# Reading a nanobody interface on CopC, residue by residue

Arg106 is the residue to look at first. It sits on a loop of the target and carries a full positive charge, yet the starting nanobody meets it mostly with aromatic rings: Phe52, Tyr56 and Tyr58, all from CDR2. Acidic residues flank it, with Glu54 on a neighboring loop and Asp107 next door. Beyond them lies a greasier patch around Met57 and Met104, then the polar Ser59 and His110, which CDR3 covers.

The target is CopC, a copper homeostasis periplasmic binding protein from Burkholderiales; the sequence may be one domain of it. The binder is a 120-residue nanobody. Numbering is sequential along each chain, not an antibody scheme.

Target, CopC: MKNLLTLSTLALATSLATSPAFAHAKLQSSNPADGAALATAPTELRLKYNEPVEIAMSSIKLIGPGNAAVVTDKIAADPRDDKALVQPLPKLAPGEYRVQWNTMGRDGHHTKGEIRFTVK

Starting nanobody, the first template: QVQLQESGGGLVQPGGSLRLSCAASGSTFSKGVVGWYRQTPGNQRELVATIFAGGYKYYADSLKGRFTISRENAENTVYLQMNSLKPEDTAIYYCKYTELDPDGVLLEYWGQGTQVTVSS

Co-folded model of the target and the binder:
């Protein structure tokens, strides 16, 4: 709550001038879930955000065992859910994978993050 | 290499209007996202308006109804029409262009800024 104390200190100057708390796209969930260990390699990755995202300003990099970049098809939008990005995946060998994502919400701010999963 | 040049700033009385222009060279605006930002001394740049590649427009809540962003692809130019100007609109206005390169890397380009001064 340091920000609330700062807001209280600045109540005379900037009490609501702080950025909106939820204006930026934030990853809500993913399939595979972050940290998942899977017996069967997934055929797609699904990232779900708290607000609509712009697919033209979104990217997903998949990094496999040995820091090898995995070649993937283009990411896709879900026509029924503008908060989701869908990444078709090639056949994945067993190992640890890192998913590095970038996206942009409708307020024009970009955000990025990483999730991980393992294929047994 | 993309370069951006803003123009159209100046001194105006309260209630007046200005139209800012952002012209790009070295690339076209059609692939990415263009935003107008403004900055007062001692503060961070704040988003004013955004126009996306597909034509969707976003405006900061406090500025809705007074400002209009538009894009003229034939001239490779984005405009910000500012009406009903107030002293608190006094700031340096910056154009930002954002696109993804073929490798999915976010590229940002900023203009040099144009000063808008509303009266006194």
């Amino acid at each position: 709550m340091k920000n609330l104390l700062t807001l209280s200190t600045l109540a005379l100057a900037t009490s609501l001038a702080t950025s909106p708390a939820f204006a930026h796209a934030k990853l809500q969930s993913s399939n595979p879930a972050d940290g998942a260990a899977l017996a069967t390699a997934p055929t797609e990755l699904r990232l779900k955000y708290n607000e609509p995202v712009e697919i033209a300003m979104s990217s997903i990099k998949l990094i496999g065992p040995g820091n090898a970049a995995v070649v993937t098809d283009k990411i896709a939008a879900d026509p029924r859910d503008d908060k989701a990005l869908v990444q078709p995946l090639p056949k994945l060998a067993p190992g640890e994978y890192r998913v590095q994502w970038n996206t942009m919400g409708r307020d024009g701010h970009h955000t990025k993050g990483e999730i991980r999963f393992t294929v047994k | 290499q993309v370069q951006l040049q803003e123009s159209g700033g100046g001194l105006v009385q309260p209630g007046g209007s200005l139209r800012l222009s952002c012209a790009a060279s070295g690339s076209t605006f059609s692939k990415g996202v263009v935003g107008w930002y403004r900055q007062t001394p001692g503060n961070q740049r704040e988003l004013v308006a955004t126009i996306f590649a597909g034509g969707y427009k976003y405006y900061a809540d406090s500025l809705k109804g007074r400002f209009t962003i538009s894009r003229e692809n034939a001239e490779n130019t984005v405009y910000l029409q500012m009406n009903s100007l107030k002293p608190e609109d006094t700031a340096i206005y910056y154009c930002k262009y954002t696109e993804l390169d073929p490798d999915g890397v976010l590229l940002e380009y900023w203009g040099q800024g144009t000063q808008v001064t509303v009266s006194s």

Nothing here is measured: the structures are modelled, and each change in binding reflects how a structure prediction model scores that variant's interface.

In the starting model, Val33 (CDR1) and Thr98 (CDR3) rest on Met57 and Met104, while Leu100 and Leu106 (CDR3) also cover Met57. Leu106 reaches His110 as well, and the backbone of Gly104 hydrogen-bonds to Ser59. Each candidate below is compared with the template of that moment.

## 1. Tyr56Gly

The replacement Tyr56Gly, in CDR2, gives a candidate that is about as good a predicted binder as the template, which stays unchanged. Tyr56 lies against the target's Arg106, and Gly56 has no side chain to do so, leaving no steady contact. The likely inference is that the tyrosine ring contributes little here, even though it touches a prominent residue.

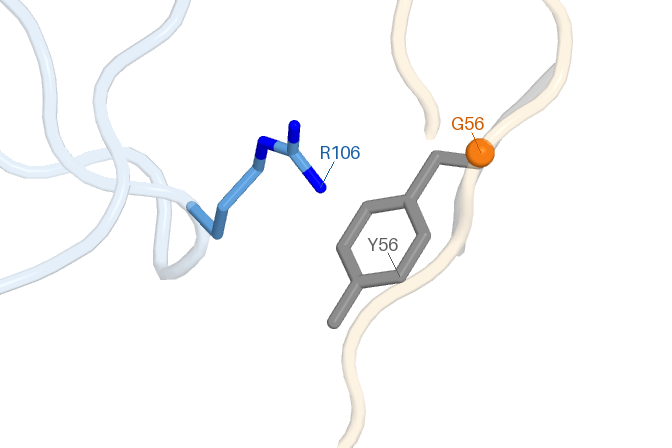
Close-up of Tyr56Gly, with the old side chain in gray, the new residue in orange and the target's Arg106 in blue. These views use one predicted model apiece and draw its polar contacts as dashes; the discussion ignores those that don't recur across predictions.

## 2. Tyr56Trp and Leu100Thr

This candidate pairs Tyr56Trp in CDR2 with Leu100Thr in CDR3, and it is a poorer predicted binder; the template stays. Before the change, Tyr56 covers Arg106 and Leu100 covers Met57 and Ser58. Afterward the model settles on no trustworthy placement, so there are no new contacts to compare. Threonine is smaller and more polar than leucine, which may suit Met57 less well, but the two replacements can't be separated.

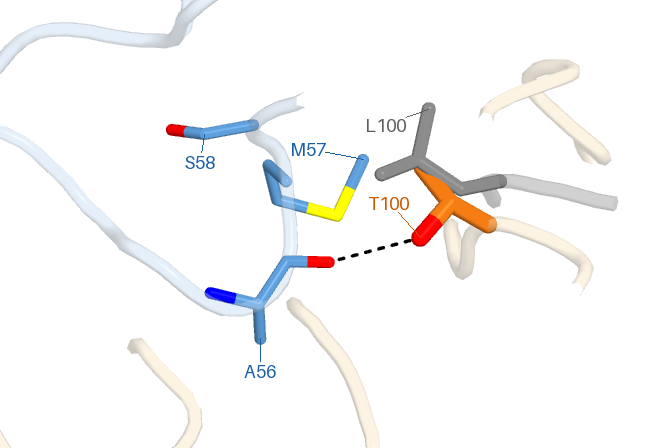
Close-up of Leu100Thr, with the target's Ala56, Met57 and Ser58.

## 3. Tyr56Arg

With Tyr56Arg, the candidate is a far better predicted binder and becomes the new template. The old tyrosine only lies on Arg106. The new arginine forms a salt bridge with the target's Glu54, although it also places a like charge close to Arg106. The pose shifts, and other binder residues gain contacts: Tyr37 hydrogen-bonds to His109, Leu47 reaches His109, and Phe52 reaches Gly108. A plausible reason is the pairing of opposite charges with Glu54, which seems to outweigh the nearby repulsion.

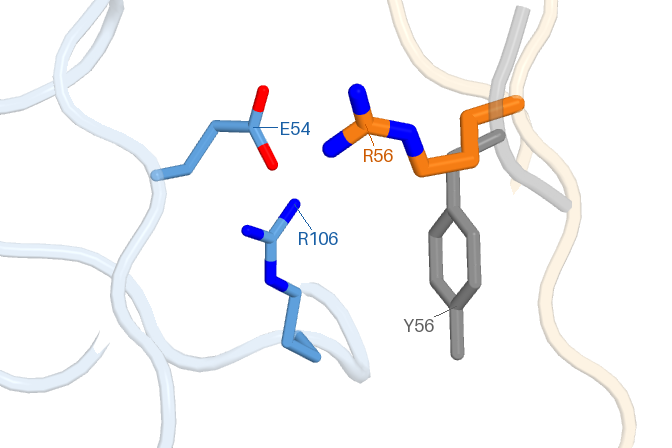
Close-up of Tyr56Arg, with the target's Glu54 and Arg106.

## 4. Phe52Pro

Phe52Pro, also in CDR2, makes a far poorer predicted binder, so the template with Arg56 stays. Phe52 is a broad contact, lying against Glu54, Met104, Arg106 and Gly108 of the target. With proline the model finds no placement it can trust, so the new contacts can't be read. Proline is smaller and has no aromatic ring, and it probably can't cover the same surface.

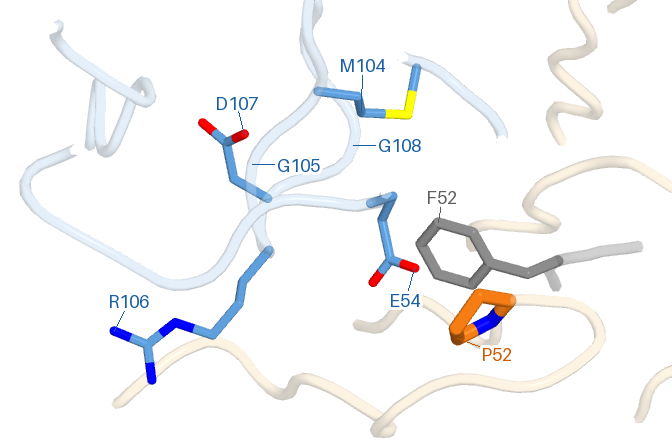
Close-up of Phe52Pro, with the target's Glu54, Met104, Gly105, Arg106, Asp107 and Gly108.

## 5. Phe52Ile

Phe52Ile keeps the position greasy but removes the ring. The candidate is a far poorer predicted binder, and the template is kept. Ile52 only grazes Glu54, where Phe52 spanned four target residues. The pose moves too: Tyr37 loses both its hydrogen bond to His109 and its packing there, and the side chain of Thr50 loses its hydrogen bond to the backbone of Asp107. The inference is that hydrophobicity alone isn't enough at this position, and that the size and flatness of the ring matter.

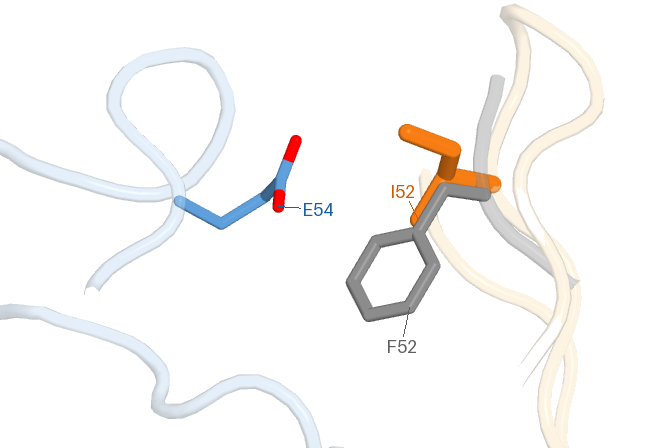
Close-up of Phe52Ile, the old binder laid onto the new pose, with the target's Glu54.

## 6. Arg56Ile

Arg56Ile yields a far poorer predicted binder, and Arg56 stays in the template. The arginine's salt bridge with Glu54 disappears, and Ile56 makes no steady contact with the target. Elsewhere, Tyr37 and Leu47 both let go of His109. Isoleucine has no charge to offer Glu54, which is the simplest inference for the drop.

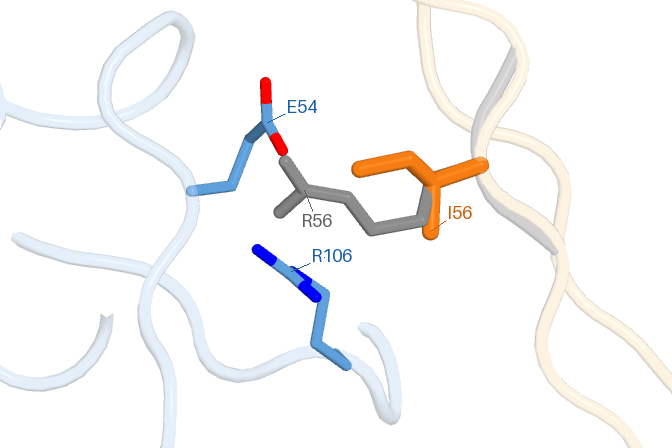
Close-up of Arg56Ile, the old binder laid onto the new pose, with the target's Glu54 and Arg106.

## 7. Leu100Ile

In CDR3, Leu100Ile leaves the candidate about equal to the template as a predicted binder, and the template doesn't change. Leu100 sits on Met57; Ile100 does the same and also touches Ser58. Two hydrogen bonds vanish elsewhere, from Tyr37 to His109 and from the backbone of Gly104 to Asn102. Since the two side chains are alike in size and greasiness, a small effect is reasonable.

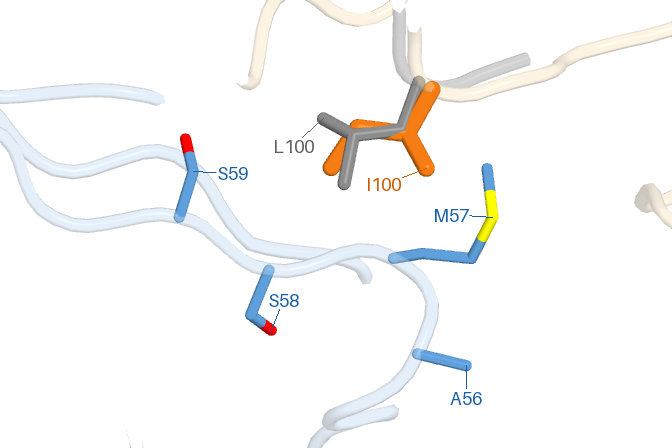
Close-up of Leu100Ile, with the target's Ala56, Met57, Ser58 and Ser59.

## 8. Thr98Val and Gly104Asn

Two CDR3 replacements, Thr98Val and Gly104Asn, come together in a candidate that is a poorer predicted binder, so neither is kept. Val98 actually touches more of the target than Thr98 did, adding Met57 and His110 to Met104. Asn104 keeps the backbone hydrogen bond to Ser59 and packs against that residue, but loses the one to Asn102. The extra bulk at 104 might be unwelcome, yet the contacts don't settle which replacement does the harm.

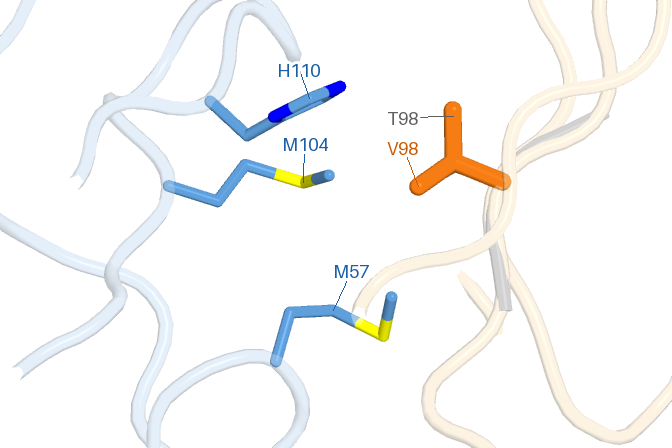
Close-up of Thr98Val, with the target's Met57, Met104 and His110.

## 9. Leu100Met and Leu106His

Leu100Met and Leu106His, both in CDR3, give a better predicted binder, and the pair is carried into the template. Met100 stays on Met57 and adds Ser58. Leu106 had lain against Met57, Asn102 and His110; the side chain of His106 instead hydrogen-bonds to the backbone of Met57 and packs against Asn102, Thr103 and His110. A ring that is also polar plausibly suits these mixed surroundings, but the gain belongs to the pair, and nothing here divides it.

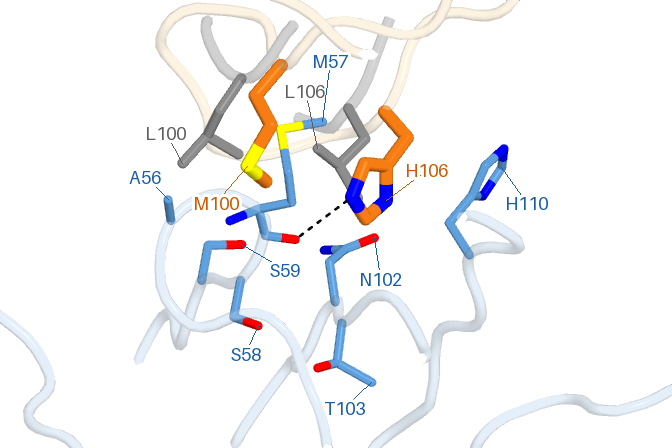
Close-up of Leu106His and Leu100Met, with the target's Ala56, Met57, Ser58, Ser59, Asn102, Thr103 and His110.

## 10. Tyr58Gly and Thr98Asp

Combining Tyr58Gly in CDR2 with Thr98Asp in CDR3 makes a far poorer predicted binder; the template stays. Tyr58 had covered Asp107, and Gly58 touches nothing steadily. Asp98 lies against Met57 and Met104, an awkward place for a negative charge. The pose shifts: His106 gains packing on Met57, but Leu47 leaves His109 and Thr50 loses all its contact with Asp107. Losing a ring and burying a charge are both plausible causes, and they can't be told apart.

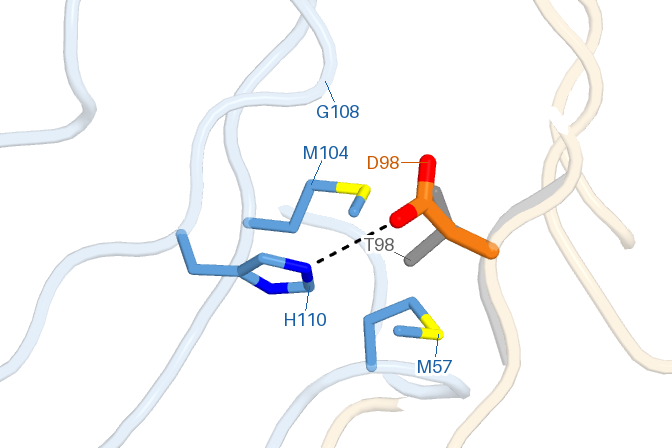
Close-up of Thr98Asp, the old binder laid onto the new pose, with the target's Met57, Met104, Gly108 and His110.

## 11. His106Thr

His106Thr produces a far poorer predicted binder, and His106 remains. The histidine's hydrogen bond to the Met57 backbone and its packing on Asn102, Thr103 and His110 have no readable successor, because the model reaches no dependable pose. Threonine is polar but small and has no ring, so it probably leaves much of this space unfilled.

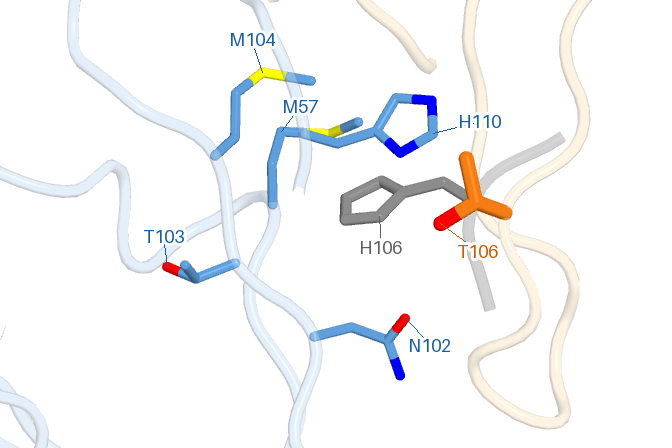
Close-up of His106Thr, the variant laid onto the earlier design's pose, with the target's Met57, Asn102, Thr103, Met104 and His110.

## 12. Met100Tyr

Met100Tyr is a far poorer predicted binder than the template, which keeps its methionine. Met100 rests on Met57 and Ser58; for Tyr100 the model gives no placement worth interpreting. Tyrosine is bulkier and stiffer than methionine, and the likely inference is that it doesn't fit in the same space.

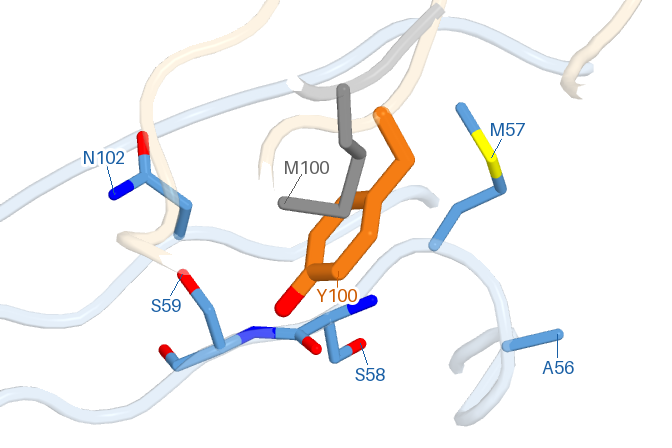
Close-up of Met100Tyr, the variant laid onto the earlier design's pose, with the target's Ala56, Met57, Ser58, Ser59 and Asn102.

## 13. Thr98Ala

Thr98Ala, a small trim in CDR3, gives a far poorer predicted binder, and Thr98 is retained. Ala98 still touches Met104, as threonine did. Around it, Leu47 loses His109, Thr50 loses its hydrogen bond to the Asp107 backbone, and Phe52 loses Met104. There are gains as well: Val33 on Glu54, His106 on Met57, and a hydrogen bond from the Lys96 side chain to the Gly108 backbone. These mixed contacts don't explain so large a drop.

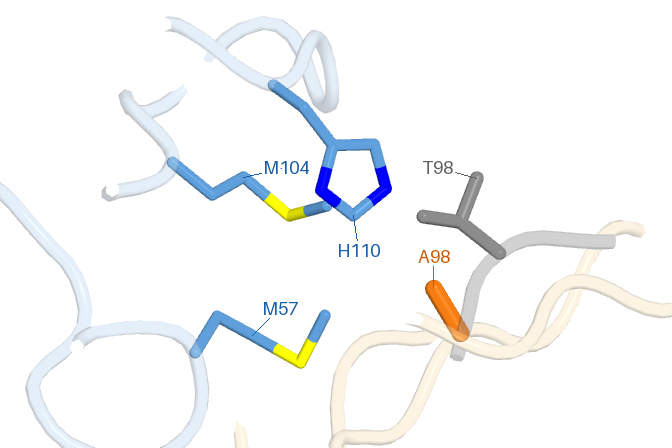
Close-up of Thr98Ala, with the target's Met57, Met104 and His110.

## 14. Phe52His and Arg56Tyr

Phe52His and Arg56Tyr, both in CDR2, together make a poorer predicted binder, and the template holds. His52 packs on Glu54 and Arg106 and hydrogen-bonds to the Arg106 backbone, but gives up Met104 and Gly108. Tyr56 still lies on Arg106 but has lost the salt bridge to Glu54. The pose shifts, and Thr50 trades its hydrogen bond to the Asp107 backbone for one to that of Arg106. The lost charge pairing is a reasonable suspect, though the smaller ring at 52 may share the blame.

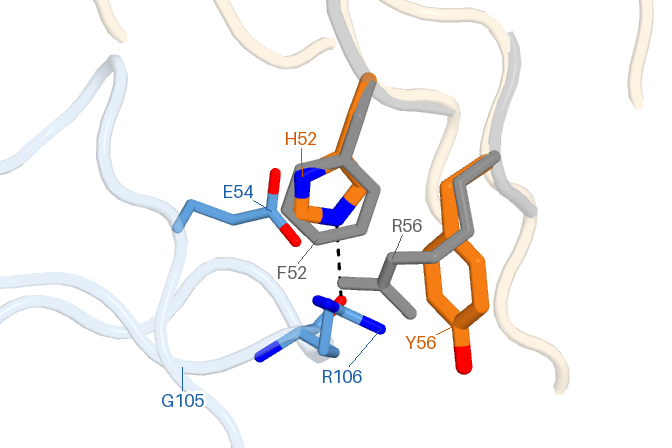
Close-up of Phe52His and Arg56Tyr, the old binder laid onto the new pose, with the target's Glu54, Gly105 and Arg106.

## 15. Glu108Asp

Glu108Asp, late in CDR3, is a better predicted binder and becomes the template. Both acids hydrogen-bond to the target's His110 and pack against it, so the listed contacts are identical and don't explain the gain. Aspartate is one carbon shorter; perhaps it makes the same contact with less flexibility to give up.

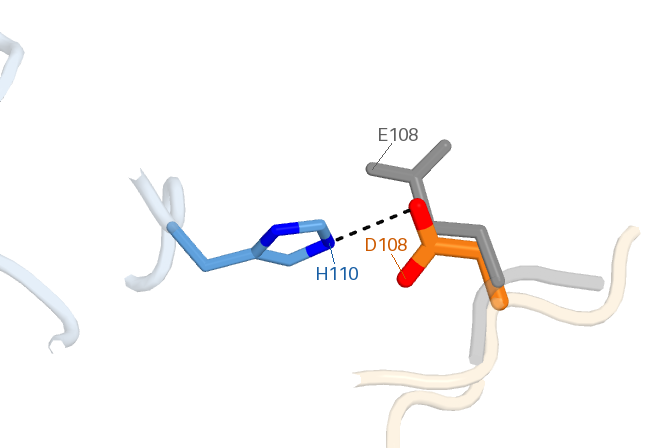
Close-up of Glu108Asp, with the target's His110.

## 16. Glu99Arg

Reversing a charge in CDR3 with Glu99Arg leaves the candidate about level with the template as a predicted binder, and the template is unchanged. Glu99 only skims Met57, and so does Arg99. A side chain so lightly engaged probably has little influence, whatever its charge.

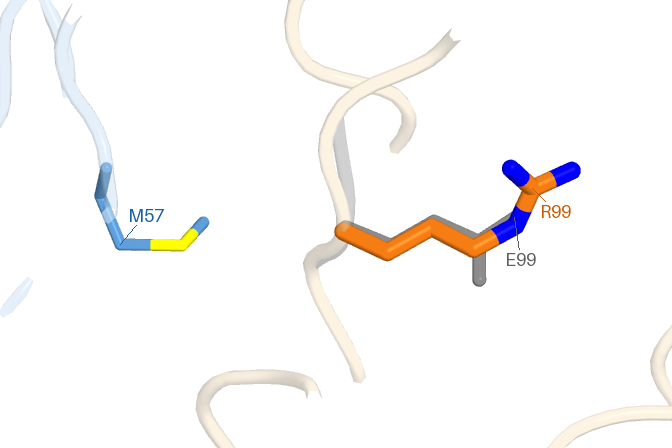
Close-up of Glu99Arg, with the target's Met57.

## 17. His106Asn

His106Asn results in a far poorer predicted binder, so His106 stays. Asn106 does find partners, packing on His109 and hydrogen-bonding through its side chain to the His110 backbone, but it does so in a different pose. The old contacts with Met57, Asn102 and Thr103 are gone. Asparagine is polar like histidine but has no ring, so polarity alone doesn't seem to hold this position.

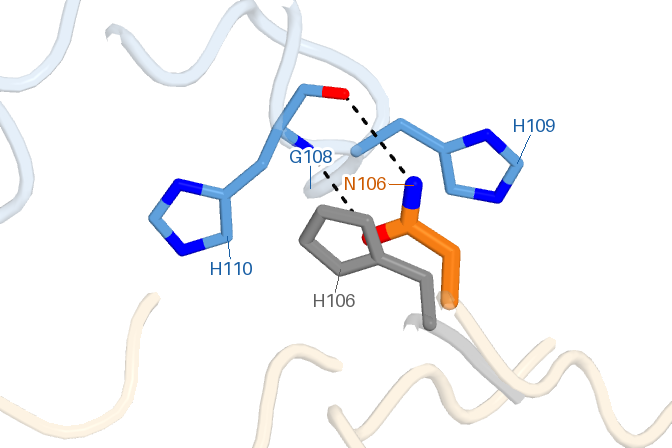
Close-up of His106Asn, the old binder laid onto the new pose, with the target's Gly108, His109 and His110.

## 18. His106Phe

His106Phe gives a candidate that matches the template as a predicted binder, without displacing it. Phe106 can't make histidine's hydrogen bond to the Met57 backbone, but it packs on Met57, Asn102, Thr103, Met104 and His110, and Met100 gains Ser59. The inference is that an aromatic ring is what matters most here, with broader packing making up for the lost hydrogen bond.

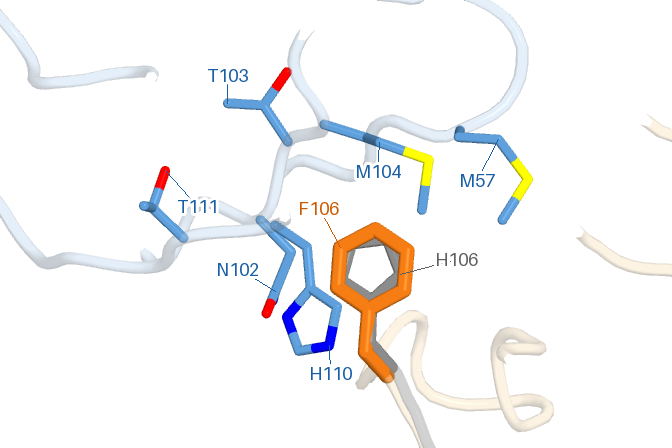
Close-up of His106Phe, the old binder laid onto the new pose, with the target's Met57, Asn102, Thr103, Met104, His110 and Thr111.

## The final design and what this target wants

The best design is the template from candidate 15. It carries Tyr56Arg, Leu100Met, Leu106His and Glu108Asp, and is a far better predicted binder than the starting nanobody.

Final nanobody: QVQLQESGGGLVQPGGSLRLSCAASGSTFSKGVVGWYRQTPGNQRELVATIFAGGRKYYADSLKGRFTISRENAENTVYLQMNSLKPEDTAIYYCKYTEMDPDGVHLDYWGQGTQVTVSS

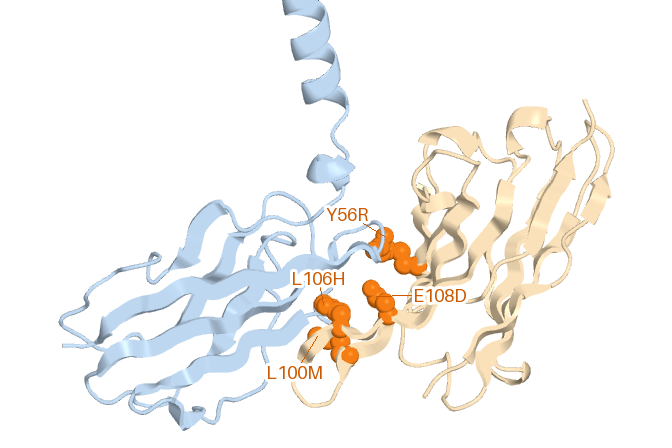
The whole final complex, with the target in pale blue, the binder in pale orange and the side chains that differ from the start as orange spheres.

The predictions favor a binder that treats this site as two zones. Around Glu54 and Arg106, CDR2 carries the interface. Position 56 wants a positive charge that can pair with Glu54; tyrosine and glycine do equally little there, and isoleucine gives up the gain from arginine. Position 52 wants phenylalanine's large ring: proline and isoleucine are both far poorer, and histidine does poorly too, though only tested alongside the loss of Arg56. Tyr58 is best kept, on the weaker evidence of one paired trial.

Around Met57 and His110, CDR3 does the work. Position 100 wants a flexible or modest greasy side chain such as methionine, leucine or isoleucine, and tyrosine is one to avoid. Position 106 wants an aromatic ring, histidine or phenylalanine, rather than a small polar residue. Position 108 favors a short acid facing His110. Thr98 is best left alone: alanine is far poorer, and valine and aspartate appear only in losing pairs. Gly104 probably deserves the same caution, while position 99 tolerates even a reversed charge.

The broader lesson is that the number of contacts is a poor guide by itself. What the predictions reward is a side chain whose charge, size and shape match its neighbors on the target, in a pose the rest of the interface can share.